# Reading a nanobody interface on YaaA, mutation by mutation

The surface this nanobody covers on YaaA, an S4 domain-containing protein from Paenibacillus, is built from helices and loops. It is rich in lysine and arginine, and includes a small uncharged patch of glycine, methionine and alanine.

Target sequence: MSSVNPPEDNRKDEQALKPISIQTEYIKLDQFLKLADCVSTGGMAKALLQEGQVRVNGEPEERRGRKLYPGDTVEVEDNGSFEVTAGA

Starting nanobody: EVQLVESGGGLVQPGGSLTLSCAASGSSFSLYIMAWYRQAPGKKRELVAEIDTSGDIYYMDSVKGRFTISRDNAKNSVYLQMNSLRAEDTAVYYCAAEKATDDDDDEEHWGQGTLVTVSS

The predicted pose of the binder on its target:
Amino acid sequence: MSSVNPPEDNRKDEQALKPISIQTEYIKLDQFLKLADCVSTGGMAKALLQEGQVRVNGEPEERRGRKLYPGDTVEVEDNGSFEVTAGA
Amino acid sequence: EVQLVESGGGLVQPGGSLTLSCAASGSSFSLYIMAWYRQAPGKKRELVAEIDTSGDIYYMDSVKGRFTISRDNAKNSVYLQMNSLRAEDTAVYYCAAEKATDDDDDEEHWGQGTLVTVSS
């Protein structure tokens, strides 16, 4: 979801959330990180979580099985910020 | 309840190889994500390798190409083949089992650890 105004500058917004649609009631955090292309495996997600690189709704999260629902936000160091959204 | 027993640690020269084994007791082994962690003196415990219930495998960067994790659900066992060992691999290695659940309660089980020393 890009704004109509930004040109080709890649620094569009430092708090921009990338929407990631889920088709289920919720998704576990490690699976969300895979879906958002931040990690390739659940084990990589576990490693990031243990190093304190992930926040959910603004708070550090260390549990790979944390349930995420539409409206929740996930911040990953060096990968960006994401919003869980419901699929149509 | 799952109990984990590691074996195979020892003293090895740089460039050498070791195979670690972890035997699990219990009837639901196939439902657990199995992993090897290590902890060197003065450092935090770190995830070395993980194999999940679908066979997806993760390795930390420093061991890729040198270590191989595998599991044998029929024998309730997980293995870590360690090749091209370096002094930096010296640590206590722990087998861990984690059940992926939808509950807030994480179910984790840990072995007592097996020491690997890589030294001339």

Every structure and outcome here is computed, and none is measured. Residues are numbered sequentially along each chain, without an antibody numbering scheme. Each variant is made from the baseline, the best design so far, and compared with it.

## D104W

The binder's Asp104, in CDR3, makes a backbone hydrogen bond to target Arg63. Is the D104W variant predicted to bind more strongly?

Prediction: No, it appears to bind far more weakly. No reliable pose emerges. A bulky, neutral tryptophan probably suits this basic loop less well than a small acid does.

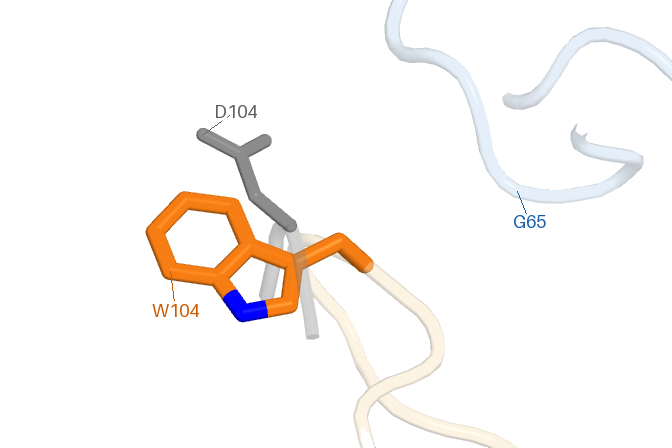
D104W is overlaid on the earlier pose near target Gly65, with the old side chain gray, the new one orange and target residues blue. These views use one predicted model apiece and draw its polar contacts as dashes; only those that persist from model to model count as bonds in the text.

## Y58N

In CDR2, Tyr58 rests against target Gly43 and Met44. Does Y58N weaken predicted binding?

Prediction: Yes, greatly. The binder can no longer be placed with confidence. Asparagine is likely too short and polar to cover the helix surface as the ring does.

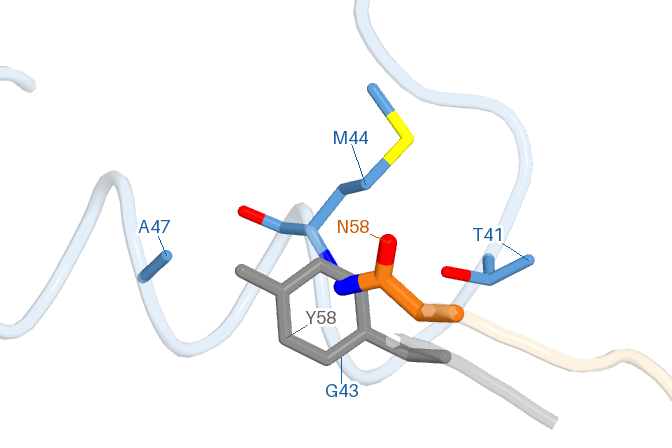
Y58N is shown with target Thr41, Gly43, Met44 and Ala47.

## Y58I

Isoleucine offers a hydrophobic alternative to the same ring over target Gly43 and Met44. Will Y58I let the modelled binder engage more strongly?

Prediction: No, much less strongly. Its pose is uncertain. Hydrophobicity alone seems insufficient, perhaps because a branched side chain cannot lie flat over glycine.

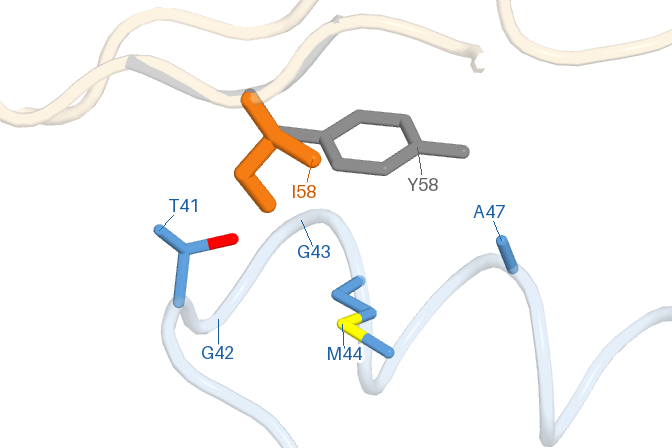
Y58I is overlaid on the earlier pose beside target Gly43, Met44 and Ala47.

## Y58R

Here arginine replaces the Tyr58 ring that covers target Gly43 and Met44. Is this variant predicted to bind more strongly?

Prediction: No, far more weakly. No clear arrangement is found. The mutation probably sacrifices packing while bringing positive charge toward an already basic surface.

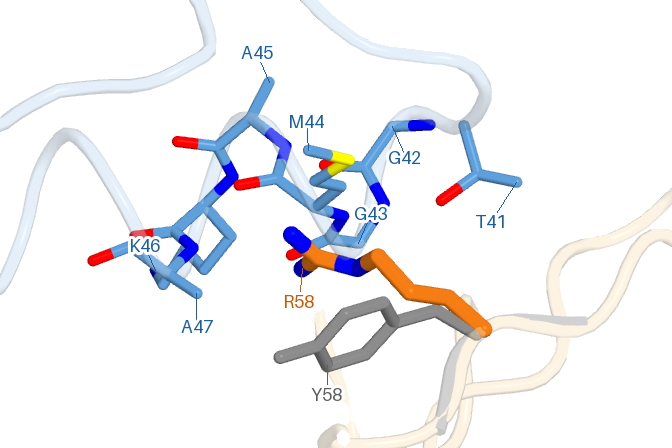
Y58R is overlaid on the earlier pose beside target Gly43, Met44 and Lys46.

## Y58Q

Glutamine puts a neutral amide where Tyr58 meets target Gly43 and Met44. Does Y58Q make this a weaker binder in the model?

Prediction: Yes, much weaker. The complex is poorly defined. Greater reach than asparagine apparently cannot replace a broad ring.

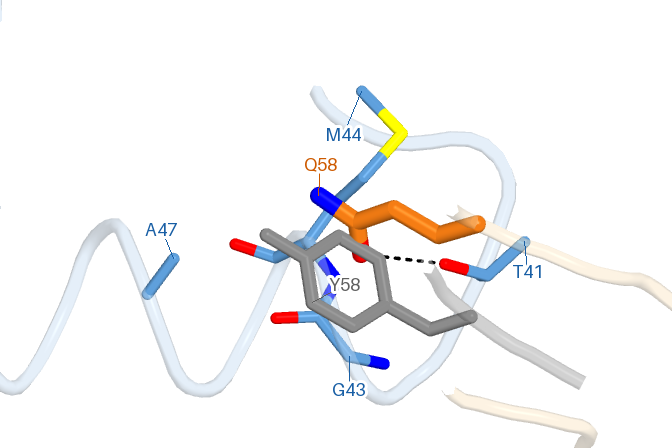
Y58Q is shown with target Thr41, Gly43, Met44 and Ala47.

## E108Q

Glu108, in CDR3, forms a salt bridge with target Lys46. Will E108Q let the modelled binder engage more strongly?

Prediction: Yes, more strongly, and E108Q enters the baseline. Gln108 only grazes Lys46, but contacts appear elsewhere. Binder Asp103 gains a backbone hydrogen bond to target Lys28, while binder Asp104 gains a salt bridge with target Arg63 and a backbone-to-backbone hydrogen bond with Arg66.

The binder's Glu98 already pairs with Lys46, so a second acid may be dispensable, and removing it may let CDR3 settle more favorably.

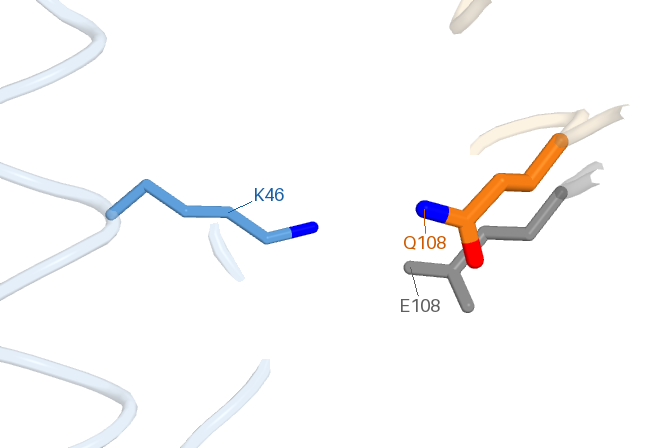
E108Q is shown with target Lys46.

## D52Y

Asp52, in CDR2, has no consistent contact with the target. Is the D52Y variant predicted to bind more strongly?

Prediction: No, it appears to bind far more weakly. There is no dependable pose, and the contacts do not explain the loss. Tyrosine may simply be too large for the space.

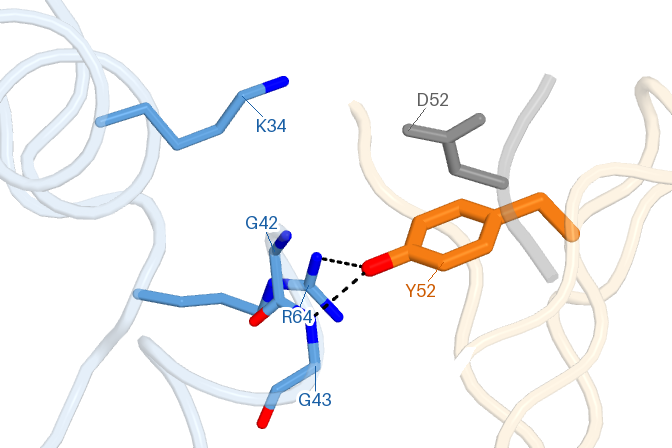
D52Y is shown with target Lys34, Gly42, Gly43 and Arg64.

## A100R

Ala100, in CDR3, just brushes target Lys28. Does A100R weaken predicted binding?

Prediction: No, it strengthens it, and A100R joins E108Q in the baseline. Arg100 lies against target Lys28 and forms a salt bridge with Asp30. These gains seem to outweigh repulsion from the target's nearby Lys28 and Arg64. Even a mostly basic surface can offer an acid to pair with.

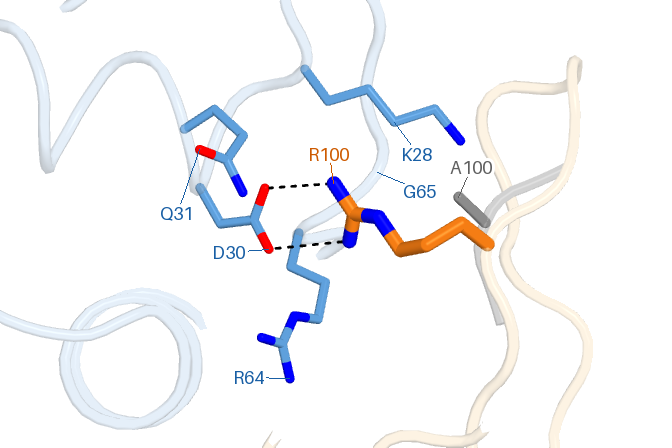
A100R is shown with target Lys28, Asp30 and Arg64.

## D104M

Binder Asp104 now packs against target Arg63 and Arg66, forms a salt bridge with Arg63, and hydrogen bonds to the backbones of Arg66 and Lys67. Will D104M let the modelled binder engage more strongly?

Prediction: No, far less strongly. Met104 touches all three residues but makes none of those polar bonds, suggesting that packing alone is a poor substitute here.

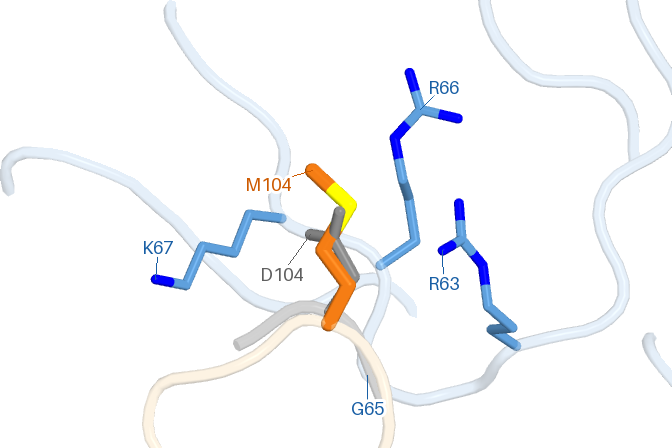
D104M is shown with target Arg63, Arg66 and Lys67.

## R100L

Binder Arg100 leans on target Lys28 and pairs with Asp30. Is the R100L variant predicted to bind more strongly?

Prediction: No, more weakly. Leu100 packs against target Arg64, but the salt bridge is gone. Binder Asp103 also loses its bond to target Lys28, and binder Asp104 its contacts with target Arg66. Arginine may therefore help position the neighboring loop.

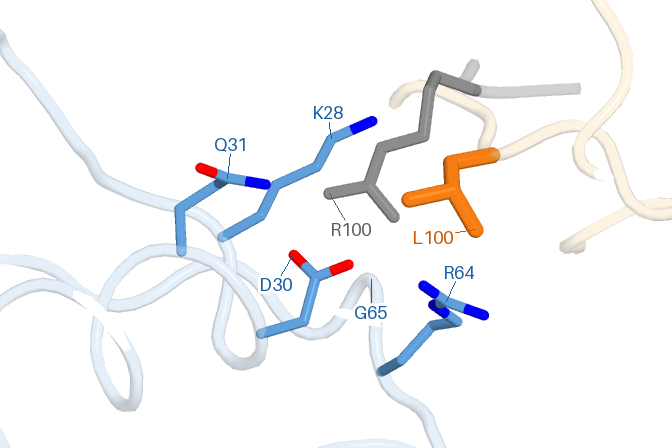
R100L is shown with target Lys28, Asp30 and Arg64.

## Y58H

In this baseline, binder Tyr58 covers target Ala47 as well as Gly43 and Met44. Does Y58H make this a weaker binder in the model?

Prediction: Yes, far weaker. Its placement is unreliable. Histidine is aromatic, but its smaller, more polar ring probably covers the patch poorly.

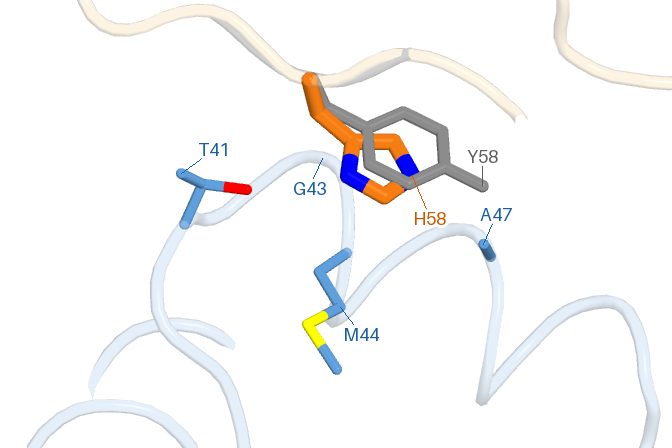
Y58H is overlaid on the earlier pose beside target Gly43, Met44 and Ala47.

## Y58R with E108Q and A100R

Arginine again replaces Tyr58 over target Gly43, Met44 and Ala47, now with CDR3 altered. Will Y58R let the modelled binder engage more strongly?

Prediction: No, much less strongly. Again no trustworthy pose results, so the added CDR3 contacts apparently cannot compensate for losing the ring.

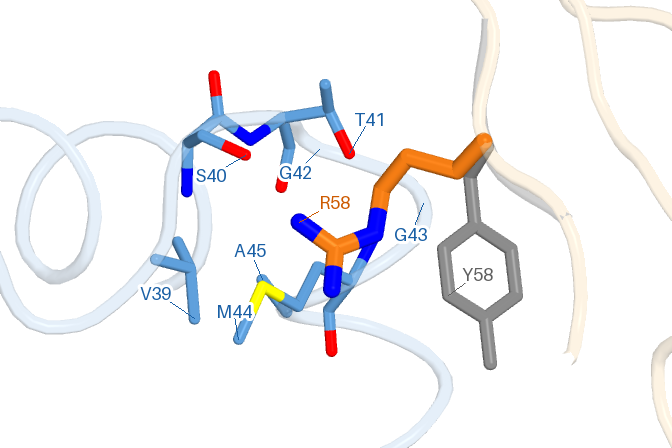
Y58R is overlaid on the earlier pose beside target Thr41, Gly43 and Met44.

## I33E

Ile33, in CDR1, makes only glancing contact with target Arg64. Is the I33E variant predicted to bind more strongly?

Prediction: No, far more weakly. The pose is unresolved, and so slight a contact does not explain why. Isoleucine may support the binder's own loops, or another acid may crowd its Glu50 and Glu98, which already pair with Arg64.

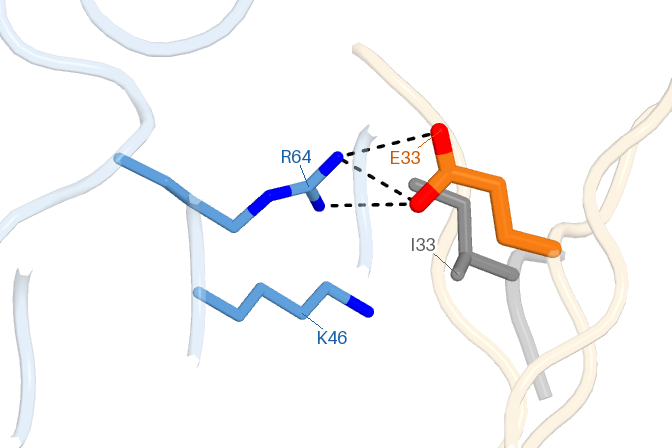
I33E is shown with target Lys46 and Arg64.

## R100N

Asparagine replaces the binder's Arg100, which contacts target Lys28 and Asp30. Does R100N weaken predicted binding?

Prediction: Yes, greatly. Asn100 scarcely reaches Lys28 and has no bridge to Asp30. Binder Asp103 loses its bond to Lys28, and binder Asp104 loses its packing against target Arg63 and its backbone bond with Arg66. A salt bridge from binder Asp56 to target Lys34 returns, but apparently cannot offset the loosened CDR3.

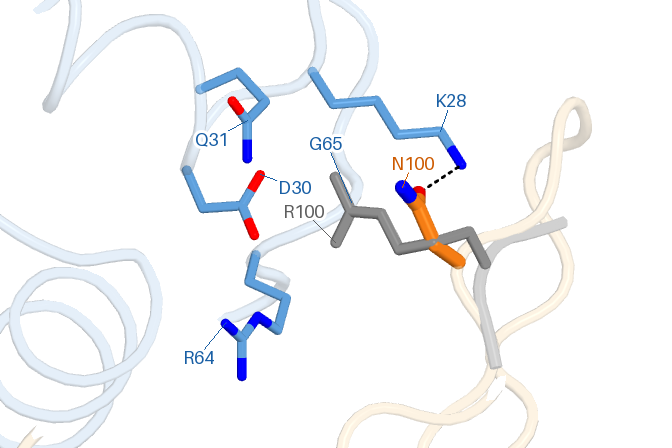
R100N is shown with target Lys28, Asp30 and Arg64.

## D56E

Asp56, in CDR2, pairs with target Lys34 in the starting design but hardly touches it in the baseline. Will D56E let the modelled binder engage more strongly?

Prediction: Yes, more strongly, and D56E is carried forward. Glu56 forms a salt bridge with target Lys34, packs against Thr41 and hydrogen bonds to the backbone of Gly42. One extra methylene likely gives the same charge the reach it needs.

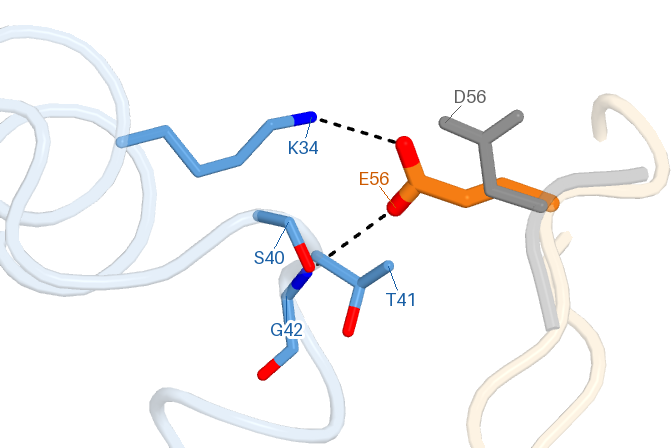
D56E is shown with target Lys34, Thr41 and Gly42.

## Y58H with E108Q, A100R and D56E

With Glu56 nearby in CDR2, Tyr58 still sits on target Gly43, Met44 and Ala47. Is Y58H predicted to bind more strongly in this setting?

Prediction: No, far more weakly. No convincing complex forms, which suggests that the neighbor's new contacts do not relieve the need for tyrosine.

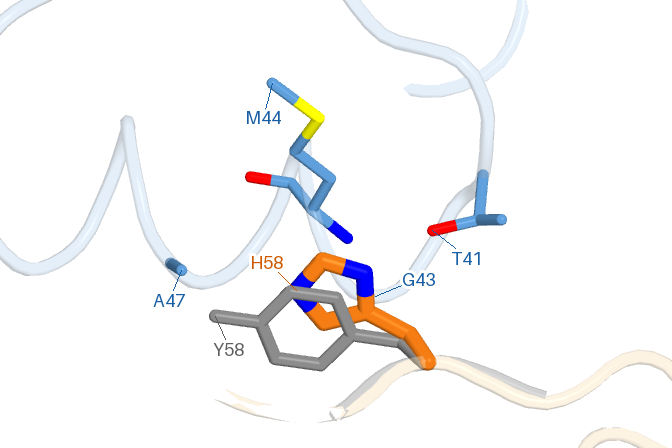
Y58H is overlaid on the earlier pose beside target Thr41, Gly43, Met44 and Ala47.

## T101W

Thr101, in CDR3, makes a backbone hydrogen bond to target Lys28. Does T101W make this a weaker binder in the model?

Prediction: Yes, much weaker. The binder's position becomes uncertain. Tryptophan could in principle keep a backbone bond, but its bulk may distort the loop that presents it.

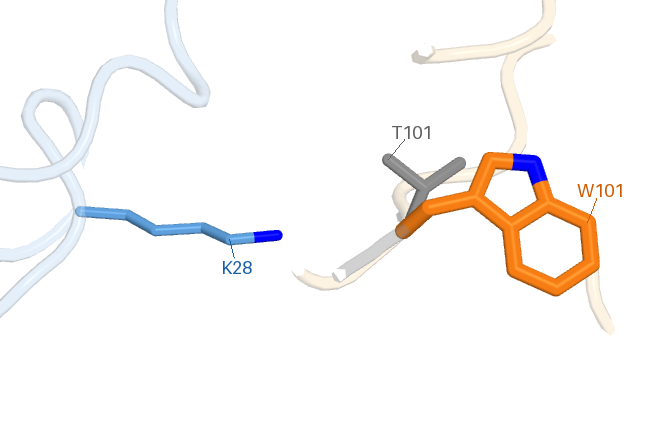
T101W is shown with target Lys28.

## D105S

Asp105, also in CDR3, lightly touches target Arg63. Will D105S let the modelled binder engage more strongly?

Prediction: No, about as strongly, so the baseline keeps aspartate. Ser105 makes the same marginal contact, suggesting that this charge contributes little.

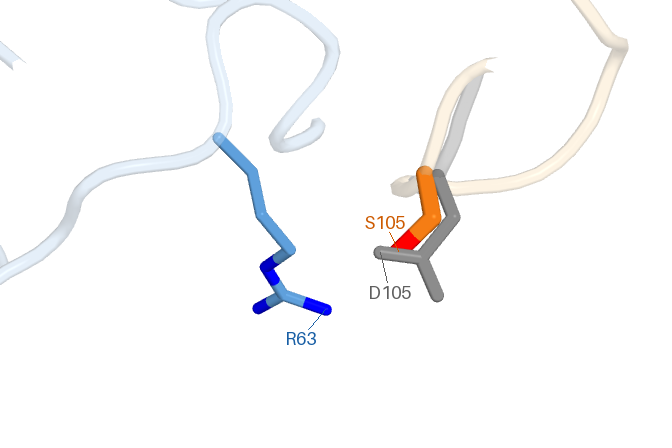
D105S is shown with target Arg63.

## E50L

Glu50, in CDR2, packs against target Gly43, hydrogen bonds to its backbone and forms a salt bridge with Arg64. Is the E50L variant predicted to bind more strongly?

Prediction: No, it appears to bind far more weakly. No pose can be assigned with confidence. Leucine can make neither polar interaction and probably leaves both target groups unsatisfied.

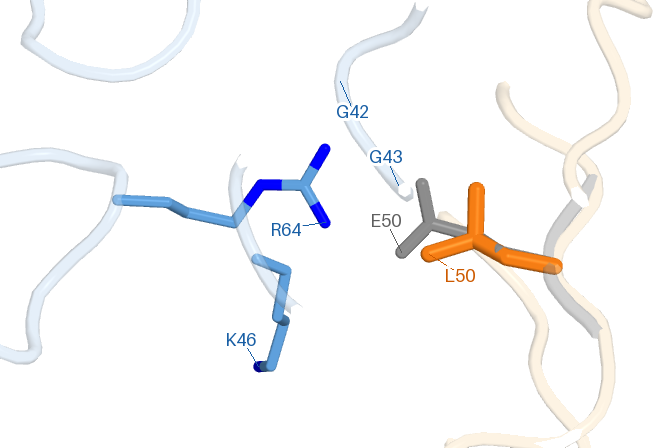
E50L is overlaid on the earlier pose beside target Gly43, Lys46 and Arg64.

## What YaaA wants from a binder

The best design of the series combines D56E, A100R and E108Q. Its modelled interface is confident, and it is predicted to bind far better than the starting nanobody.

Final sequence: EVQLVESGGGLVQPGGSLTLSCAASGSSFSLYIMAWYRQAPGKKRELVAEIDTSGEIYYMDSVKGRFTISRDNAKNSVYLQMNSLRAEDTAVYYCAAEKRTDDDDDEQHWGQGTLVTVSS

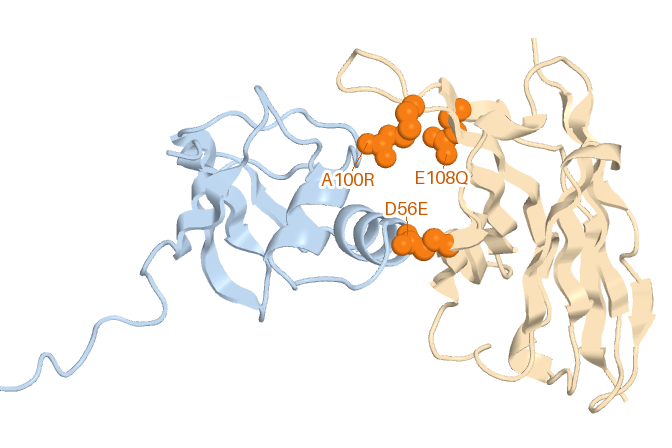
The whole final complex shows the target in pale blue and the binder in pale orange, with side chains that differ from the start as orange spheres.

The predictions favor acids placed precisely against the target's basic residues. Binder Glu50 pairs with target Arg64, Glu56 with Lys34, Glu98 with Lys46 and Arg64, and Asp104 with Arg63. Placement seems to matter more than total charge: glutamate outperforms aspartate at binder position 56, neutral glutamine is preferred at 108, and serine does as well as aspartate at 105.

They also favor two larger binder side chains: tyrosine at 58, lying over target Gly43, Met44 and Ala47, and arginine at 100, reaching target Asp30. Binder residues 101 to 103 add backbone hydrogen bonds to target Lys28 and Lys67. In the framework, Tyr37 hydrogen bonds to target Gln50 and Leu47 rests on target Lys46, although these two positions, like Glu98, are not varied here.

The predictions argue against replacing the binder's Tyr58 with smaller, branched or positive side chains, shortening Arg100, or trading the acids at 50 and 104 for hydrophobic residues. They also disfavor bulky rings at 52 and 101 and glutamate at 33, so a side chain with little target contact is not necessarily free to change.